Nanobody design against an archaeal phosphotyrosine protein phosphatase I domain-containing protein

Target sequence: MKILFVCKGNMFRSQLAEYFFNKSAKKHRAESAGINARYAGIRLSRLYHIESGRAKDAEKFIAELDKEMLEKVPKQLTPEMIDASDKVVVLLESEKEMPDYLKNSPKLIFWKMIDGIKEDGSTRPYGELCRIREQIKEKVEKLVKSIS

Starting nanobody, numbered sequentially along the chain rather than by an antibody scheme: QVQLVESGGGSVQAGGSLRLSCAASGQTDSILVMGWFRQAPGKEREGVAALLTGNGITYYADSVKGRFTVSLDNAKNTVYLQMNSLKPEDTALYYCAAREEIGFNEFVEEDYDYWGQGTQVTVSA

Predicted complex (target, then binder):
Amino acid sequence: MKILFVCKGNMFRSQLAEYFFNKSAKKHRAESAGINARYAGIRLSRLYHIESGRAKDAEKFIAELDKEMLEKVPKQLTPEMIDASDKVVVLLESEKEMPDYLKNSPKLIFWKMIDGIKEDGSTRPYGELCRIREQIKEKVEKLVKSIS
Amino acid sequence: QVQLVESGGGSVQAGGSLRLSCAASGQTDSILVMGWFRQAPGKEREGVAALLTGNGITYYADSVKGRFTVSLDNAKNTVYLQMNSLKPEDTALYYCAAREEIGFNEFVEEDYDYWGQGTQVTVSA
């Protein structure tokens, strides 16, 4: 089974979901994308200021989770990605943020999830990032069990 | 530490064209967004155009869409603003700006870390 995790920017929520899914799923694969991936193609290590040495404490969160994530890049969601997937799991703060082409998909699963990156581009406090991470991990673990 | 130097300002008749340049030097690999702002006499400074350095995506204020084009020369670390079909209302001091942070609104001037000194554009009727 192929799972596509989708959030707004593909910098935090869907990246974490992909990571946890692929760590625990043996016969299944996940990828991730963003509805509006403004920074597509730019490594997370640059976007979280790890490469420049300017990362704030909360921005180091992604490197502390797993250094492999530093090389991940945001990807813009395409129709081809949806067509290639068996399930599309959308992580947004509200269903109102979801574009119409996703709302009507028979492949859709919606997870209400707070973004670790605020509207102004800043990261949330470290403790809040950890809570969001654990919520995503828990939902992914339940999903993996449901399809094993 | 990034330094920004604008050039290419001047006087032109309405309907004319100018090309502004912004040369960036220093730790330029930390820059995620390059922007152009302008301030007309007696007005607040406003965003004009912006470019994301990593993927080349551009943004424009409604007042300049279709007339202005922002572009990047990576080899020279230089951002350009091509201004066509100029109007007297475009008369302003034009500033180049750069920021290291991501964001969802490219025209919030408080988010920009580095500023040039500005170059004057004057458009006569």
């Amino acid at each position: 089974m192929k799972i596509l995790f989708v959030c707004k920017g593909n910098m935090f929520r869907s990246q974490l979901a992909e990571y946890f899914f692929n760590k625990s799923a043996k016969k299944h694969r996940a990828e991730s994308a963003g509805i509006n991936a403004r920074y597509a193609g730019i490594r997370l290590s640059r976007l979280y200021h790890i490469e420049s040495g300017r990362a704030k404490d909360a921005e180091k969160f992604i490197a502390e989770l797993d250094k492999e994530m530093l090389e991940k890049v945001p990807k813009q969601l395409t129709p081809e990605m949806i067509d290639a997937s068996d399930k599309v799991v959308v992580l947004l703060e509200s269903e109102k943020e979801m574009p119409d082409y996703l709302k009507n998909s028979p492949k859709l699963i919606f997870w209400k999830m707070i973004d670790g990156i605020k509207e102004d581009g800043s990261t949330r406090p470290y403790g809040e990032l950890c809570r969001i991470r654990e919520q995503i991990k828990e939902k992914v673990e339940k999903l993996v069990k449901s399809i094993s | 530490q990034v330094q920004l130097v604008e050039s290419g300002g001047g006087s032109v008749q309405a309907g004319g064209s100018l090309r502004l340049s912004c040369a960036a030097s220093g730790q330029t690999d930390s820059i995620l967004v390059m922007g152009w702002f302008r301030q007309a006499p007696g007005k607040e400074r406003e965003g004009v155009a912006a470019l994301l350095t990593g993927n080349g995506i551009t943004y424009y204020a409604d007042s300049v869409k279709g007339r202005f084009t922002v572009s990047l020369d990576n080899a020279k670390n230089t951002v350009y603003l091509q201004m066509n079909s100029l109007k007297p209302e475009d008369t302003a001091l034009y500033y180049c700006a750069a920021r290291e942070e991501i964001g969802f609104n490219e025209f919030v001037e408080e988010d920009y870390d580095y500023w040039g000194q500005g170059t004057q554009v004057t458009v006569s009727a």

Every structure and every effect on binding described here was predicted by computation, and none was measured.

1. The first variant changed I to L at position 31 in CDR1 and I to L at position 102 in CDR3. Between it and the running best, still the starting design, the running best was by far the better predicted binder. Binder I31 had made a backbone hydrogen bond to target R46, while I102 had nestled among target M11, Y39, I117 and G121. The variant could not be placed reliably on the target, so it had no contacts to compare. Leucine branches farther from the backbone than isoleucine and may have fitted differently, but neither change could be blamed individually.

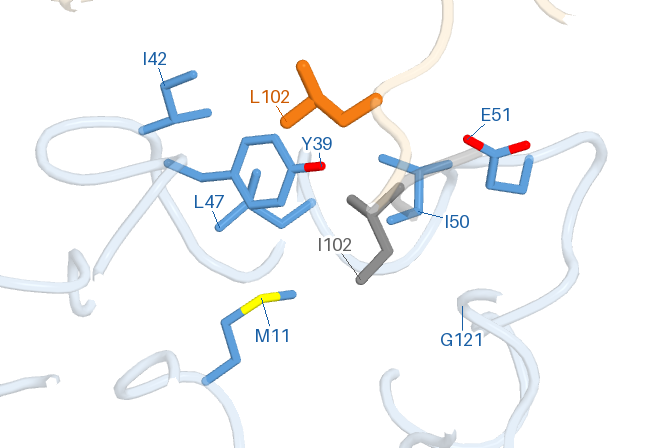
I to L at binder position 102, with the old side chain in gray, the new one in orange and target residues including M11, Y39 and G121 in blue. Each close-up shows one of several predicted models, with close polar atoms joined by dashes; the text counts only contacts that most of the models share.

2. Changing G to E at position 54 in CDR2 was predicted to reduce affinity greatly compared with the running best. The glycine had only grazed target I42 and R46, and the variant had no dependable bound position. Although glutamate can pair with arginine, this spot may have lacked room for a side chain, or the loop may have needed a backbone shape that glycine adopts easily.

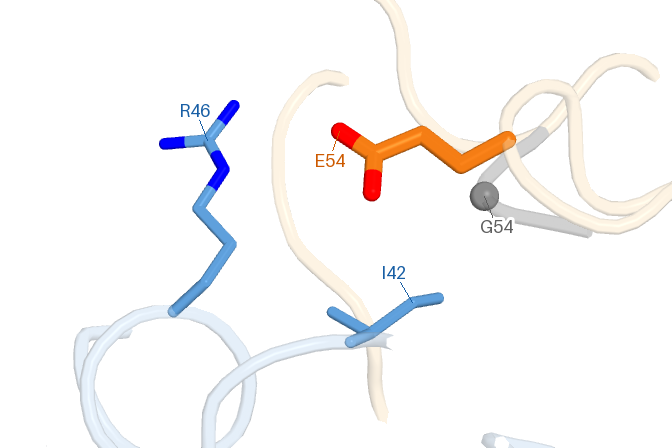
G to E at binder position 54, with target I42 and R46.

3. Next came Q to E at position 27 in CDR1, together with G to W at position 54. Beside the running best, this variant was expected to bind far worse. Binder Q27 had hydrogen-bonded to target R54, but the variant's placement was too uncertain to show what replaced that bond. Two very different substitutes for binder G54 had now fared badly, consistent with a need for glycine, although the change at position 27 could also have contributed.

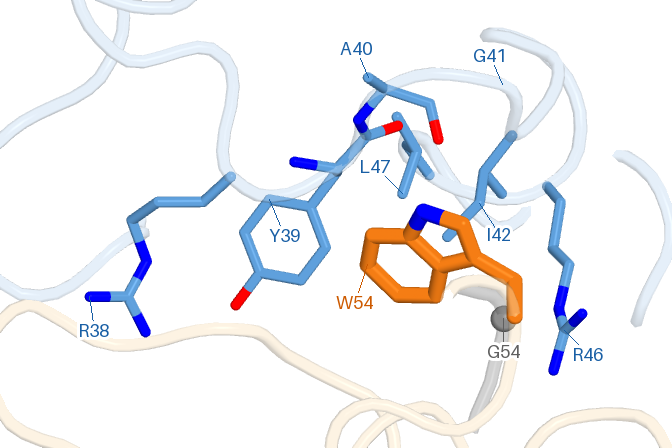
G to W at binder position 54, laid onto the earlier design's pose, with target residues including R38, I42 and R46.

4. With L to V at position 52 in CDR2 and F to R at position 104 in CDR3, the predicted affinity far exceeded that of the running best. Binder V52 rested against target Y39, as the leucine had. Binder F104 had leaned on target E119, whereas R104 lay against D120. A positive side chain plausibly suited this acidic loop, though the two changes were not tested apart. Elsewhere, binder S30 gained a backbone hydrogen bond to target R46, while binder T53 and E100 lost hydrogen bonds to target R46 and H49, respectively. The variant became the running best.

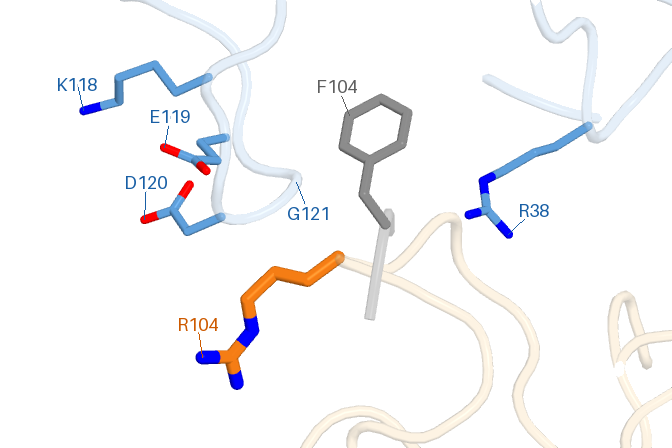
F to R at binder position 104, with target residues including E119 and D120.

5. The variant with Y to T at position 59 in CDR2 was computed to be about as good a binder as the running best. The tyrosine had lain against target R38, which the shorter threonine hardly reached. Binder I57 moved into contact with R38 and binder E100 gained a salt bridge to target R54, perhaps making up the difference. The aromatic ring seemed dispensable, but the change was not kept.

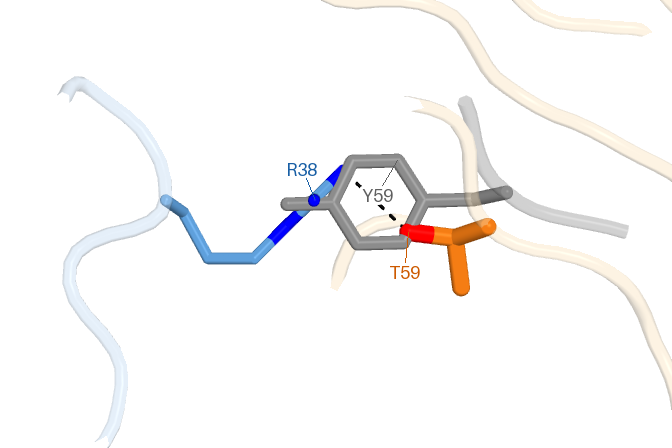
Y to T at binder position 59, with target R38.

6. For G to S at position 103 and N to R at position 105, both in CDR3, predicted affinity was much improved over the running best. Binder G103 had only brushed target Y39 and G121, whereas S103 made a backbone hydrogen bond to Y39. Binder N105 had skimmed target R38, while R105 settled against target E119 and D120. Neighboring binder R104 left D120, met target I117 and formed a salt bridge with target D115, despite approaching the positive R38. A better charge match with the acidic loop was a likely reason, though the serine may also have helped. Both changes were carried forward.

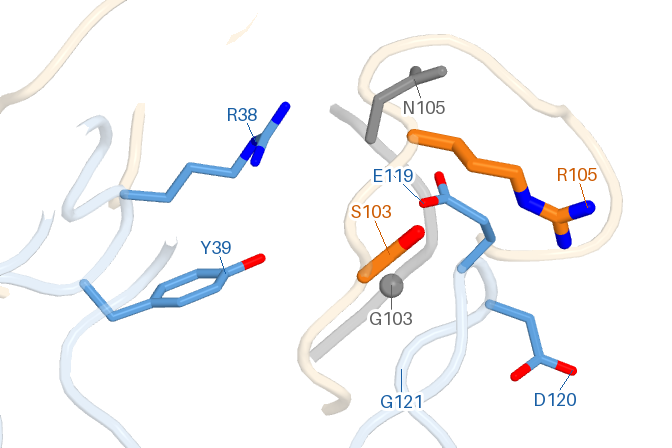
G to S at binder position 103 and N to R at position 105, with target residues including Y39, E119 and D120.

7. This variant changed E to S at position 101 in CDR3. Of it and the running best, the variant was the better predicted binder. The glutamate had hydrogen-bonded to target H49 and formed a salt bridge with target R54. Serine instead hydrogen-bonded to the backbone of target D120. Binder E100 regained its backbone bond to H49 and binder Q27 bonded to R54, so both former partners stayed engaged. A small, neutral side chain may have let CDR3 sit more comfortably beside the acidic loop. This became the running best.

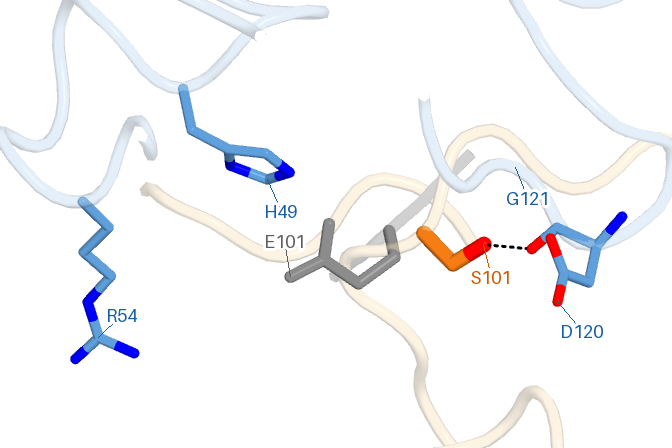
E to S at binder position 101, with target H49, R54, D120 and G121.

8. Changing L to P at position 32 in CDR1 and R to Y at position 105 was predicted to cut affinity sharply relative to the running best. Binder L32 had pressed against target R46 and L47, but proline touched target Y39 instead, and binder I31 lost its backbone bond to R46. Binder Y105 kept contact with target E119 but not D120, and binder R104 lost its bond to the backbone of target I117. Proline may have distorted CDR1, and tyrosine removed a positive charge, so either could have been responsible.

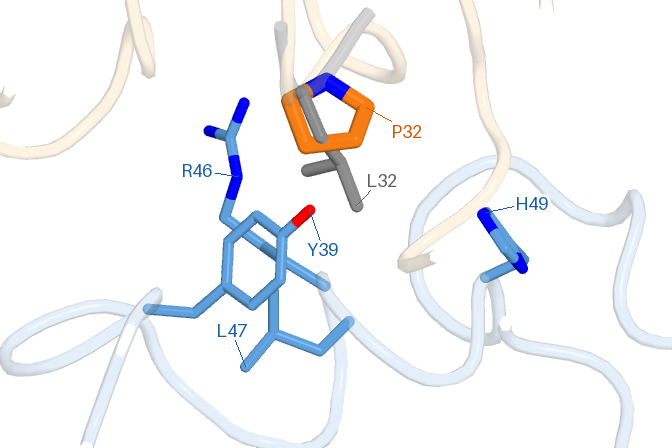
L to P at binder position 32, with target Y39, R46, L47 and H49.

9. The next variant carried S to G at position 30 in CDR1 and S to Y at position 103. Against the running best, it was expected to bind much worse. Position 30 made only glancing contacts before and after. Binder Y103 retained the backbone bond to target Y39 but gave up serine's bond to the E119 backbone and its contact with D120. Binder S101 lost its bond to target D120, and binder R104 lost links to target I117 and E119. The large ring may have pushed the loops apart, although added flexibility from glycine could not be excluded.

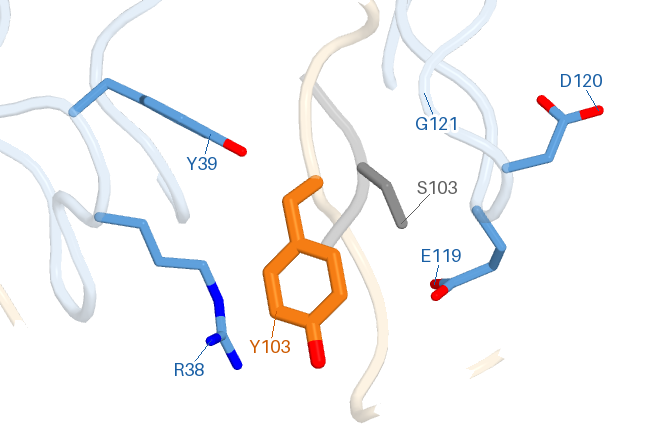
S to Y at binder position 103, with target residues including Y39, E119 and D120.

10. With I to L at position 31 and D to S at position 111 in CDR3, computed affinity trailed that of the running best. Binder L31 preserved the backbone bond to target R46. Binder D111 had touched target D120, whereas S111 made no lasting contact, and binder S101 and S103 lost their bonds to the acidic loop. Since two aspartates would not attract each other, D111 may have helped by shaping CDR3, but the leucine's share of the loss remained unknown.

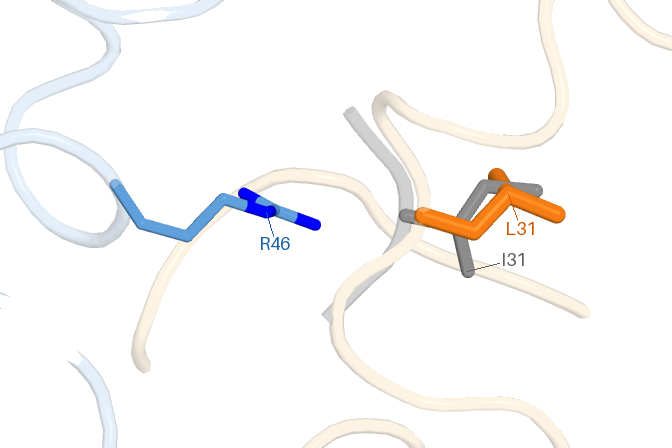
I to L at binder position 31, with target R46.

11. The variant with E to L at position 106 in CDR3 was, in the prediction, roughly as good a binder as the running best. Glutamate's salt bridge with target R38 gave way to leucine lying against the same residue, and binder V33 gained contact with target Y39. Arginine offers a hydrocarbon stem as well as a charged tip, which may explain why either partner served. The running best kept E106.

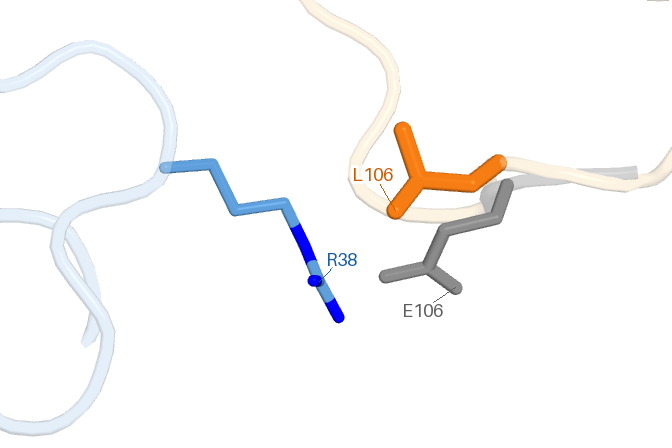
E to L at binder position 106, with target R38.

12. For S to E at position 103, predicted affinity was severely compromised relative to the running best. Glutamate gained a salt bridge to target R38 and kept the backbone bond to Y39, but lost serine's contacts with target E119 and D120. Also gone were the bonds from binder R99 to target Y39 and from binder S101 to target D120, along with binder I102's contact with target G121. A longer, negative side chain probably sat poorly beside the acidic loop, at a cost the new salt bridge did not repay.

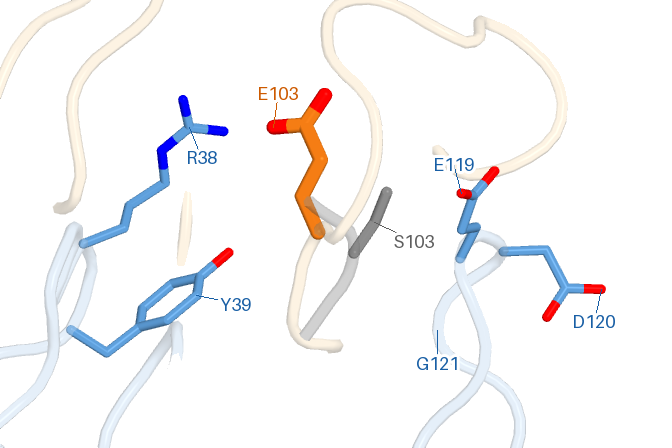
S to E at binder position 103, with target residues including R38, Y39, E119 and D120.

13. This variant changed T to D at position 53 in CDR2. Neither it nor the running best emerged as the better predicted binder. Threonine's hydrogen bond to target R46 became a salt bridge, while binder Y59 lost contact with target R38. Charged groups pay to shed water, so the salt bridge may have been worth little more than the neutral bond. The change was not carried forward.

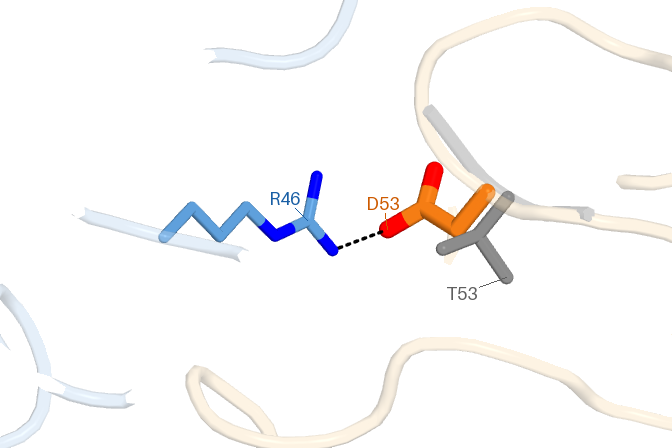
T to D at binder position 53, with target R46.

14. Changing S to P at position 103 was predicted to lower affinity compared with the running best. Proline kept the backbone bond to target Y39 and the contact with D120, but the bond to the E119 backbone disappeared, as did binder S101's bond to target D120. Proline is compact but cannot donate a hydrogen bond, which may explain why it fell short of serine, though by less than glutamate had.

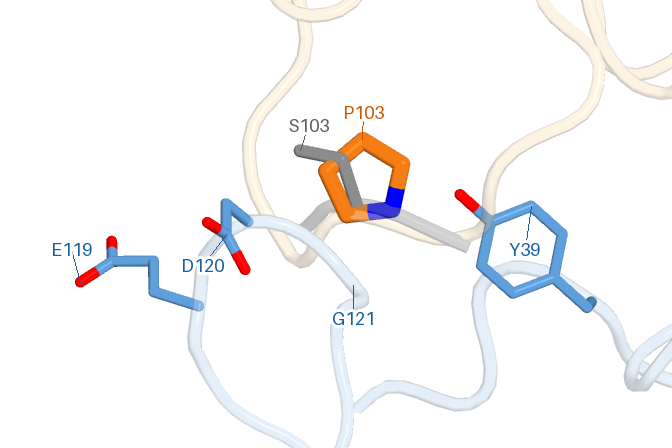
S to P at binder position 103, with target Y39, E119, D120 and G121.

15. A variant with R to H at both positions 104 and 105 was expected to bind far worse than the running best. Binder H104 retained hydrogen bonds to target R38, I117 and E119, but arginine's salt bridges with D115 and E119 were lost, with only a hydrogen bond to D115 in their place. Binder H105 touched target E119 but no longer D120. Histidine is shorter and mostly neutral, so the loss of charge and reach probably outweighed relief from binder R104's closeness to the positive target K8 and R13. The two positions' contributions could not be separated.

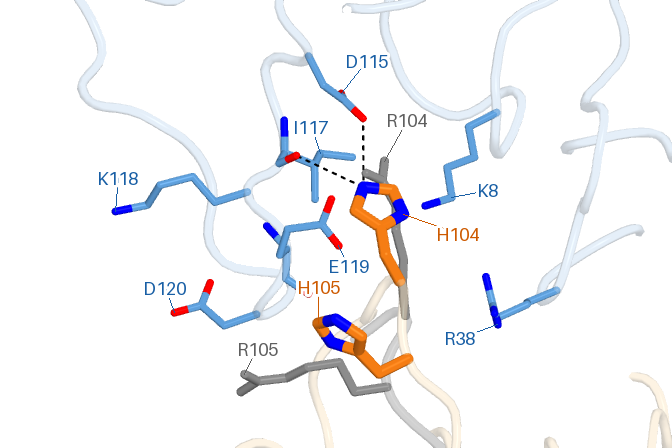
R to H at binder positions 104 and 105, with target residues including K8, D115, E119 and D120.

The best design overall was variant 7, with far better predicted binding than the start and a confidently modelled interface. It carried L to V at position 52, E to S at 101, G to S at 103, F to R at 104 and N to R at 105.

Its sequence: QVQLVESGGGSVQAGGSLRLSCAASGQTDSILVMGWFRQAPGKEREGVAALVTGNGITYYADSVKGRFTVSLDNAKNTVYLQMNSLKPEDTALYYCAARESISRREFVEEDYDYWGQGTQVTVSA

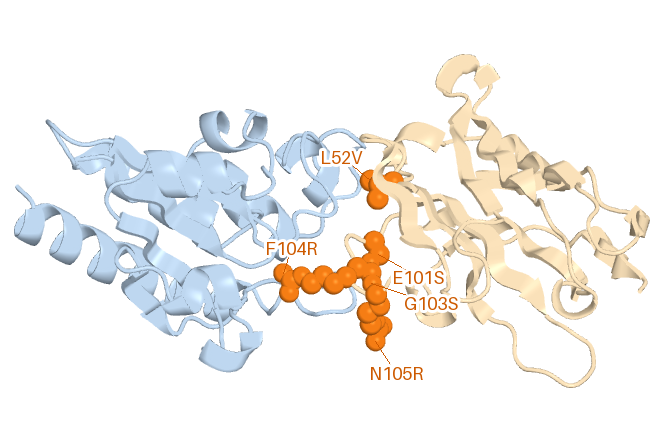
The whole final complex, with the target in pale blue, the binder in pale orange and the side chains that differ from the start as orange spheres.

For this target, the predictions favored a CDR3 matched to the acidic loop from D115 to G121. That meant arginines at binder positions 104 and 105, supported by paired changes, and small hydrogen-bonding serines at 101 and 103. Between them, binder I102 made hydrophobic contacts with target M11, Y39, L47, I117 and G121. The best design also held target R46 and L47 through binder I31 and L32, target Y39 through binder V52, and target R54 through binder Q27 and E100. Binder positions 53, 59 and 106 tolerated the substitutes tried.

The predictions argued against glutamate at binder positions 54, 101 and 103, and against proline at 103. More tentatively, because these changes came in pairs, they disfavored aromatic bulk at 54 or 103, proline at 32, leucine at 31 or 102, and giving up D111 or the arginines. New salt bridges to target R38 or R46 brought no predicted gain, whereas variants that lost hydrogen bonds to the acidic loop's backbone consistently fared worse.